A phenylalanine sits amid the largely hydrophobic helical patch that concerns us here. It belongs to our target, a LOB domain-containing protein from Mesangiospermae, for which we have an 82-residue minibinder. Every structure and outcome that follows is computed, with no binding experiment behind it.

Target sequence: MGSSSDTACTVATAPPSPTPTSPPPQLAATTVVLSPCAACKILRRRCVDRCVLAPYFPPTEPHKFTTAHRVFGASNIIKLLQASSYS

Starting binder: MPKKLKGLTPKNIVRIILLLSEPADSAKEIKKDAKKIAKMVPEETLDALQENVEEAAKKGDPGFAKQARAIFREAKKIKKAS

Predicted complex (target, then binder):
């Protein structure tokens, strides 16, 4: 069994160490980052996968919920959504 | 018990809420908003929706309650004309 006497591969490869010296810009990643939705964030409640507000008040657009909340209040918005779900 | 909004989907409710939360500064804007609401809301549901919206807005901002009433009045006219 020949050992390492070959001397053919003496060049060390560069280590695959990433350098976190500067953060890369993340344009598209901001759209898939987090729950809760904007509504649940403002209401300080847990946002579940079936949140009735989440499809309409994404965390990227907090102004939508803030505007509606100022005029109607969260309870009235939820009541209106619940009323439409019952027929 | 909240008033039932028959024939009105949650998606359209949200669109209406957002539409009514923006100021309508002119009669032209009011009529444009009313046309959108008339398309989304059945005639038999307009009264129930108006009542819920006006009650909610009176507690928050009475100026928006007046705006909402004007928009629903125009939407009813559009439904009657169709």
């Amino acid at each position: 069994m020949g050992s390492s006497s070959d001397t053919a591969c003496t060049v060390a490869t560069a280590p695959p160490s990433p350098t976190p010296t500067s953060p890369p810009p993340q344009l598209a990643a901001t759209t898939v980052v987090l729950s809760p939705c904007a509504a649940c964030k403002i209401l300080r409640r847990r946002c579940v996968d079936r949140c009735v507000l989440a499809p309409y008040f994404p965390p990227t657009e907090p102004h939508k919920f803030t505007t509606a909340h100022r005029v109607f209040g969260a309870s009235n918005i939820i009541k209106l959504l619940q009323a439409s779900s019952y027929s | 018990m909240p008033k039932k909004l028959k024939g009105l989907t949650p998606k359209n409710i949200v669109r209406i809420i957002l539409l009514l939360s923006e100021p309508a500064d002119s009669a032209k804007e009011i009529k444009k908003d009313a046309k959108k609401i008339a398309k989304m809301v059945p005639e038999e549901t307009l009264d129930a929706l108006q009542e819920n919206v006006e009650e909610a807005a009176k507690k928050g901002d009475p100026g928006f309650a007046k705006q909402a009433r004007a928009i629903f009045r125009e939407a009813k006219k559009i439904k009657k004309a169709s």

That phenylalanine is Phe72. At the start, the binder meets it with Ile17 of helix 1 and Val53 and Ala56 of helix 3. Each trial mutates the current lead, the best design so far, and is judged against it.

Problem: What happens if we introduce three aromatics, I17Y, A57W and F64W, in helices 1, 3 and 4?

Solution: Predicted affinity is much lower, and the binder cannot be placed reliably. Its Ile17 fits against target Phe72, Ile77 and Leu80, while its Ala57 and Phe64 lie by target Val71. Enlarging all three plausibly crowds the interface, though we cannot single one out.

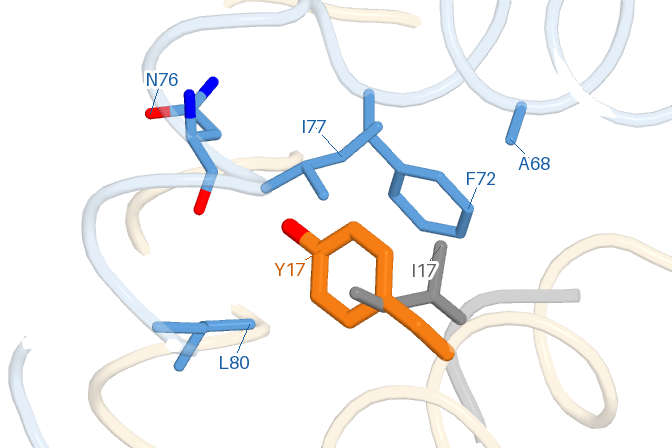
I17Y, with the old side chain gray, the new one orange, and target Ala68, Phe72, Asn76, Ile77 and Leu80 blue. Dashes in these pictures mark polar contacts in a single prediction; only those that persist from model to model count as bonds in the text.

Problem: How about I13W and S21N in helix 1, with V53M in helix 3?

Solution: This set lowers predicted affinity and leaves the complex uncertain. In the current lead, Ile13 rests on target Leu80, Leu81 and Ser84, Ser21 on target Thr67, and Val53 on target Phe72. Every replacement is larger, so space may again be the difficulty.

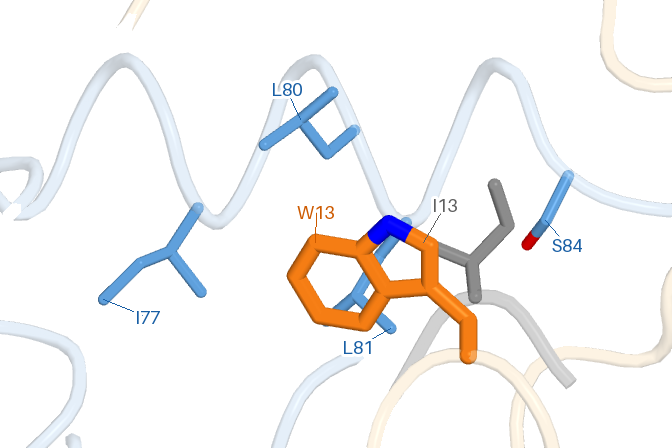
I13W beside target Ile77, Leu80, Leu81 and Ser84.

Problem: What do N52S and G60Y do together in helix 3?

Solution: Predicted affinity stays about the same. The new tyrosine lies against target Val71, Phe72 and Gly73, where glycine hardly reaches the surface, but the shorter serine nearly lets go of target Leu80. Gain and loss may cancel, and we keep neither mutation.

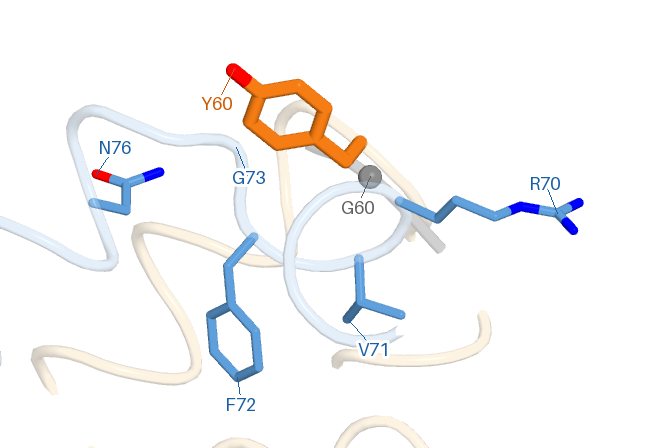
G60Y near target Arg70, Val71, Phe72 and Gly73.

Problem: Suppose we enlarge position 52 instead, with N52W alone?

Solution: There is no appreciable change in predicted affinity. Asparagine touches target Leu80, and tryptophan adds the target's Lys79 and Ala83. Touching more surface evidently need not help, and the starting design remains the current lead.

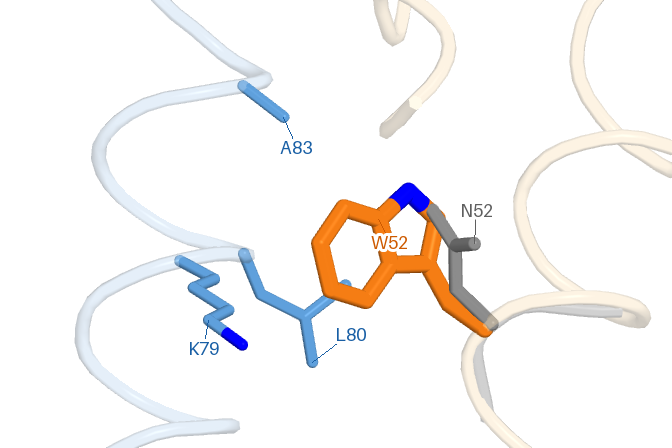
N52W with target Lys79, Leu80 and Ala83.

Problem: What follows from L5T in the opening loop, plus P10I and S21D in helix 1?

Solution: Predicted affinity is far lower, with no trustworthy bound arrangement. The binder gives up a leucine lying on target Ala83 and Ser84, replaces a proline that grazes the site, and puts a charge beside target Thr67. Lost hydrophobic packing or a partly buried carboxylate could be responsible.

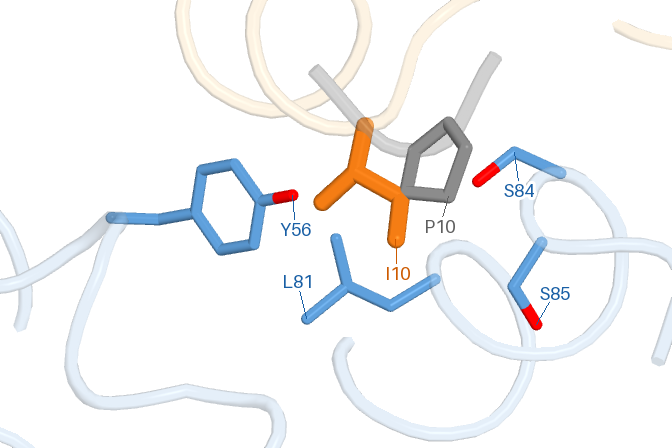
P10I near target Tyr56, Leu81, Ser84 and Ser85.

Problem: What would you expect from G60R, at the end of helix 3?

Solution: Predicted affinity is higher, and we carry G60R forward. Glycine only brushes target Arg70 and Val71. Arginine covers the target's Val71, Phe72 and Gly73, as tyrosine does, but also hydrogen-bonds to the backbone of target His69. Exposed carbonyls near a helix end suit its positive tip, which may explain the gain. The binder's opening loop also picks up hydrogen bonds to target Ser84 and Ser85.

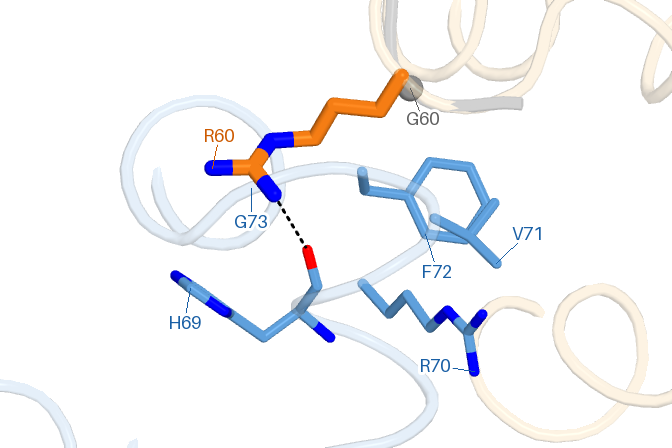
G60R with target His69, Arg70, Val71, Phe72 and Gly73.

Problem: One turn back along that helix, what does A57L do?

Solution: It leaves predicted affinity essentially level. Alanine already touches target Phe72, and leucine adds target Val71, but the binder's Arg60 loses that same valine. Perhaps one contact simply replaces another. The current lead stands.

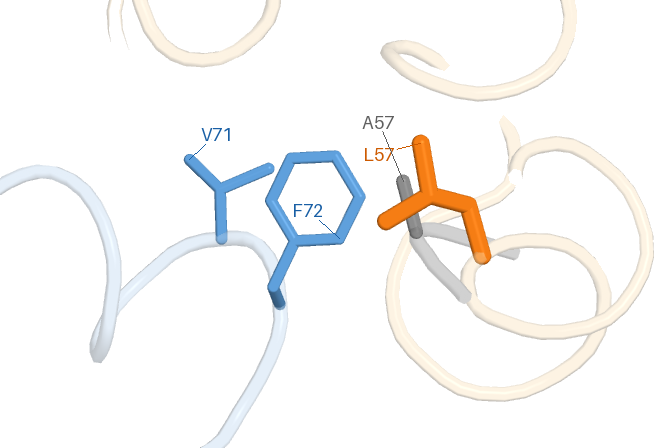
A57L beside target Val71 and Phe72.

Problem: How does L18F fare in helix 1?

Solution: Predicted affinity is about unchanged. Phenylalanine keeps leucine's contact with target Lys64 and extends to the target's His63 and Thr67. These polar neighbours may offer a ring little reward, and binder Ile17 meanwhile trades target Leu80 for other contacts. We retain leucine.

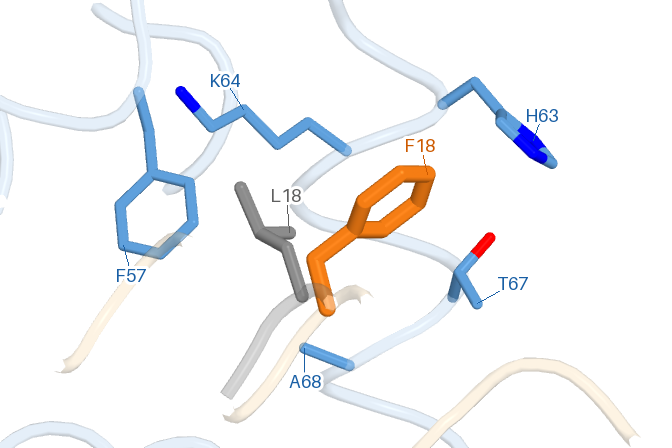
L18F near target His63, Lys64 and Thr67.

Problem: What if helix 1 begins with P10R?

Solution: We get higher predicted affinity, so P10R joins the current lead. Proline rests on target Ser84 and Tyr86, whereas arginine stretches along target Tyr56 and Leu81 and hydrogen-bonds to that leucine's backbone. As at binder position 60, a long side chain that both packs and donates hydrogen bonds seems to suit the end of a target helix.

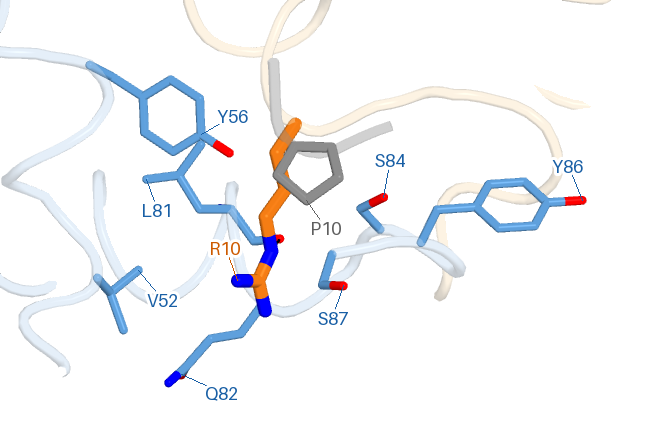
P10R among target Tyr56, Leu81, Ser84 and Tyr86.

Problem: Where do I13Y, the loop mutation D61L and F64Y take us?

Solution: To much lower predicted affinity, which the contacts do not readily explain. Binder Tyr13 keeps isoleucine's partners, and Leu61 settles on target Val71. Binder Tyr64 loses target Phe72, and the opening loop loses a hydrogen bond to target Ser84. Burying tyrosine hydroxyls might be costly, but that is conjecture.

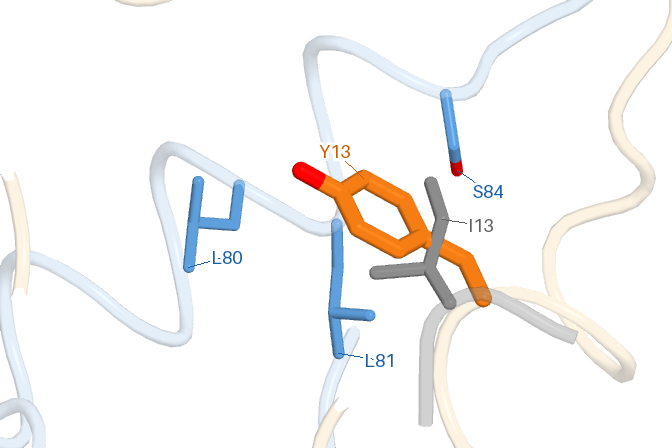
I13Y against target Leu80, Leu81 and Ser84.

Problem: What about I13V and S21A in helix 1, combined with A57L?

Solution: Predicted affinity comes out higher, and all three are kept. Binder Val13 holds target Leu80 and Leu81 while releasing Ser84. Binder Ala21 adds target Val71 to its Thr67 contact, and binder Leu57 spans target Val71 and Phe72. Small nonpolar residues may let helix 1 sit more snugly. A57L alone is neutral in an earlier design, but here the credit stays shared.

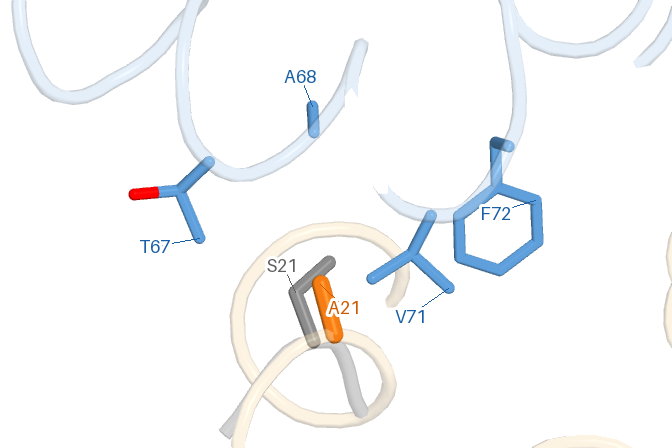
S21A with target Thr67, Ala68, Val71 and Phe72.

Problem: What happens when R10P and A21S restore two starting residues?

Solution: The pair gives lower predicted affinity. Proline still touches target Tyr56 but forfeits arginine's hydrogen bonds to target Leu81, Ser84 and Tyr86. Serine keeps alanine's partners, target Thr67 and Val71. The contacts therefore point toward position 10, although this trial does not isolate it.

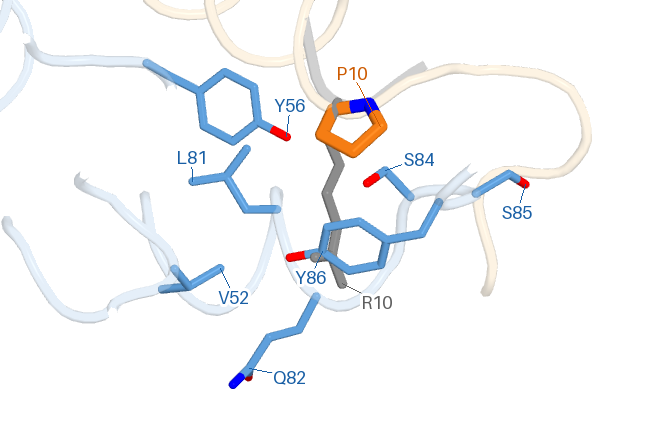
R10P near target Tyr56, Leu81, Ser84, Ser85 and Tyr86.

Problem: How does the binder respond to the charge changes K11Q, E22K and A56E?

Solution: Its predicted affinity is lower. In helix 1, Gln11 gains packing against target Tyr56, while Lys22 in the following loop loses a faint contact with target Thr67. Binder Glu56 keeps alanine's contacts with target Asn76 and reaches target Leu80. A carboxylate against leucine may be unfavourable, but the cause is unresolved.

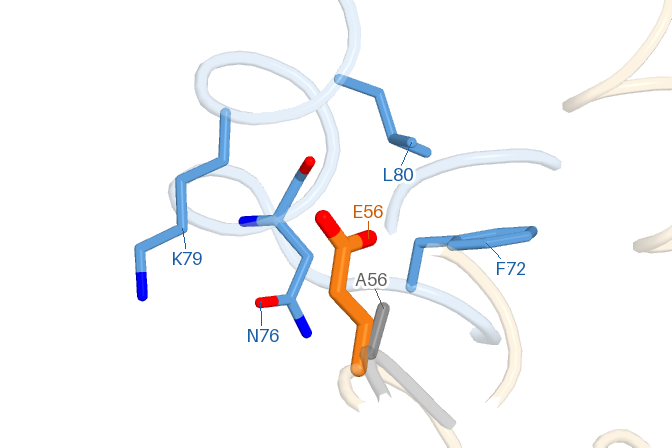
A56E beside target Phe72, Asn76, Lys79 and Leu80.

Problem: What does an arginine do late in helix 1, as L20R?

Solution: Predicted affinity is sharply lower. Leucine touches target Phe72, whereas arginine finds no lasting partner. Binder Ala21 also loses target Thr67 and Val71, and binder Val14 loses target Phe57. A long, charged residue at this hydrophobic spot probably unseats the helix.

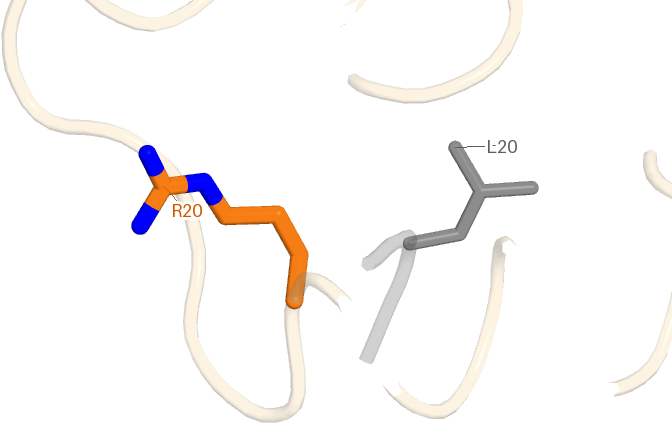
L20R, with the old binder laid onto the new pose and no target residue near enough to draw.

Problem: And if we try L20A, together with T9Y in the opening loop?

Solution: Predicted affinity is higher, and both mutations enter the current lead. Each keeps its partners: target Tyr86 and Ser87 for Tyr9, and target Phe72 for Ala20. The binder's Ala21 and Ala56 now reach that phenylalanine too. Alanine may make room for closer packing, and tyrosine offers a broader surface, so either could contribute.

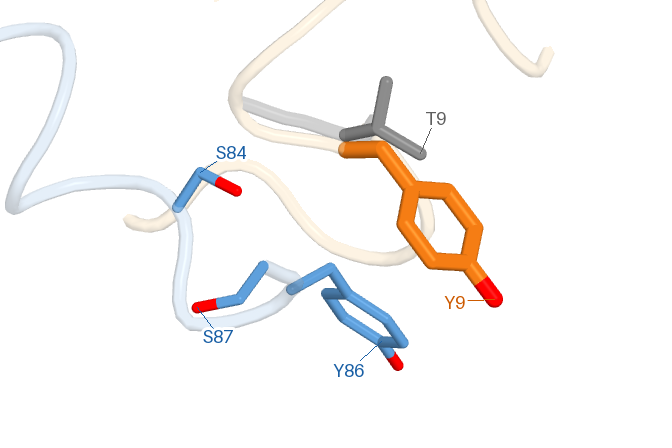
T9Y with target Ser84, Tyr86 and Ser87.

Problem: Next door in the loop, what is the effect of L8N?

Solution: Much lower predicted affinity follows. The backbone of binder Leu8 hydrogen-bonds to target Ser84, but asparagine only skims that serine and target Tyr86. The binder's Tyr9 loses its packing on that tyrosine, and its Arg10 loses hydrogen bonds despite gaining one to target Ser85. Leucine's side chain may hold the loop in shape.

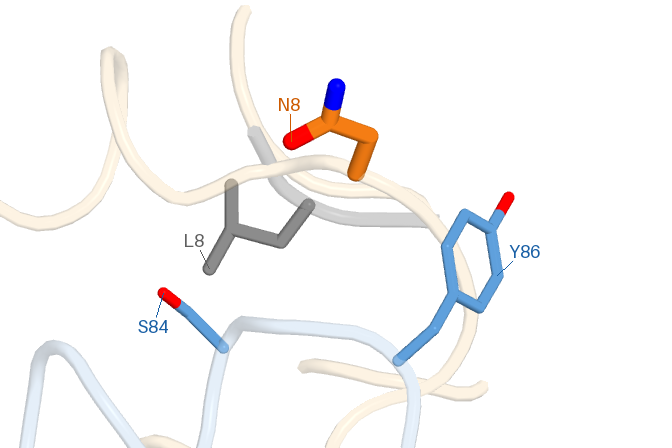
L8N near target Ser84 and Tyr86, with the old binder laid onto the new pose.

Problem: What do you make of R10M paired with V53I?

Solution: Predicted affinity ends up lower. Isoleucine touches target Phe72 just as valine does. Methionine preserves packing on target Tyr56 and Leu81, and its main chain still forms hydrogen bonds. Its side chain, however, cannot donate to the backbone of target Leu81 and Ser84 as arginine does, which seems the likelier cause.

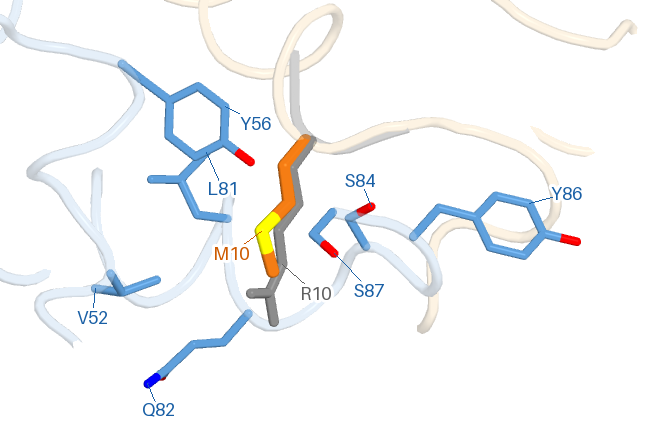
R10M among target Tyr56, Leu81, Ser84, Tyr86 and Ser87.

Problem: What comes of P2Y, near the binder's amino terminus, with R10W?

Solution: Predicted affinity is far lower, and no dependable complex emerges. In the current lead, Pro2 touches target Lys79, while Arg10 sits among target Tyr56, Leu81, Ser84 and Tyr86. A rigid indole may neither fit there nor reproduce arginine's hydrogen bonds, though P2Y could also matter.

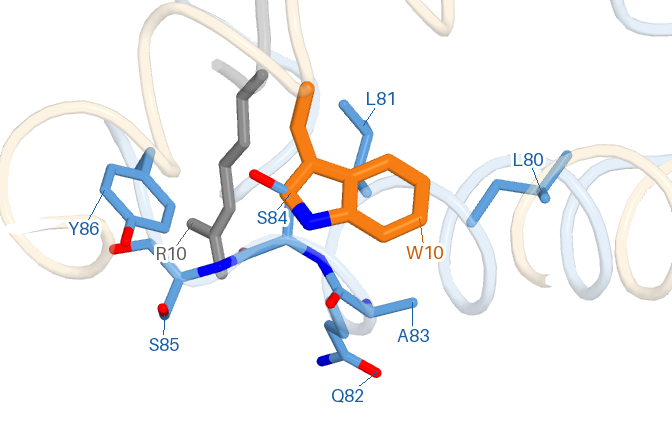
R10W near target Leu81, Ser84 and Tyr86, with the variant laid onto the earlier design's pose.

Problem: How does V53K play out in helix 3?

Solution: It makes predicted affinity much lower. Valine lies against target Phe72, while lysine leaves that ring and only grazes target Asn76 and Leu80. The binder's opening loop also rearranges its contacts. The cost of burying a charge here is a plausible explanation.

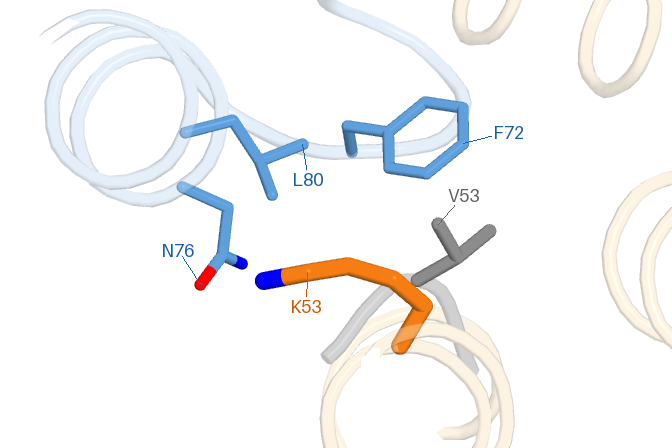
V53K near target Phe72, Asn76 and Leu80, with the old binder laid onto the new pose.

The best design overall carries T9Y, P10R, I13V, L20A, S21A, A57L and G60R. Its interface is confidently modelled, and its predicted affinity is much higher than that of the start.

Final binder: MPKKLKGLYRKNVVRIILLAAEPADSAKEIKKDAKKIAKMVPEETLDALQENVEEALKKRDPGFAKQARAIFREAKKIKKAS

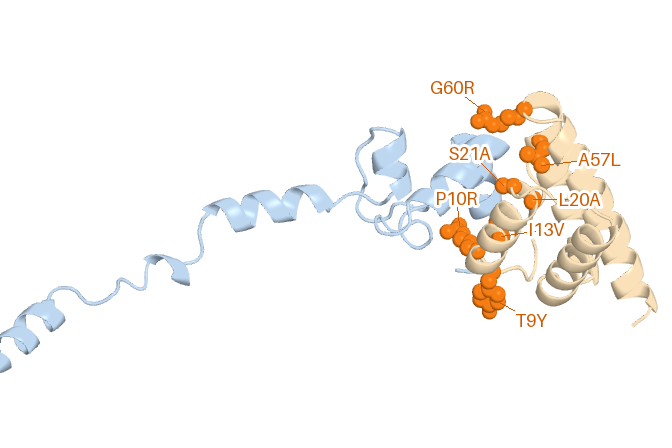
The final complex, with the target pale blue, the binder pale orange, and side chains that differ from the start as orange spheres.

So what does this target want? The predictions favor a close nonpolar fit around its Val71 and Phe72, supplied by the binder's Ile17, Val53, Leu57 and Phe64 and by alanines at 20, 21 and 56. Binder Val13 and Val14 extend that surface toward target Leu80, Leu81, Tyr56 and Phe57. On the flanks, they favor binder arginines at 10 and 60, each supported by a single-mutation trial and each hydrogen-bonded to the target's backbone. They also favor keeping binder Leu8, with its neighbour Tyr9 lying on the target's tail.

The predictions argue against positive charges at binder positions 20 and 53, asparagine at 8, and replacing Arg10. Large aromatics at 13 and 17 and acids at 21 and 56 also look risky, although they appear only in combinations. Larger rings at 18 and 52 touch more of the target without raising predicted affinity.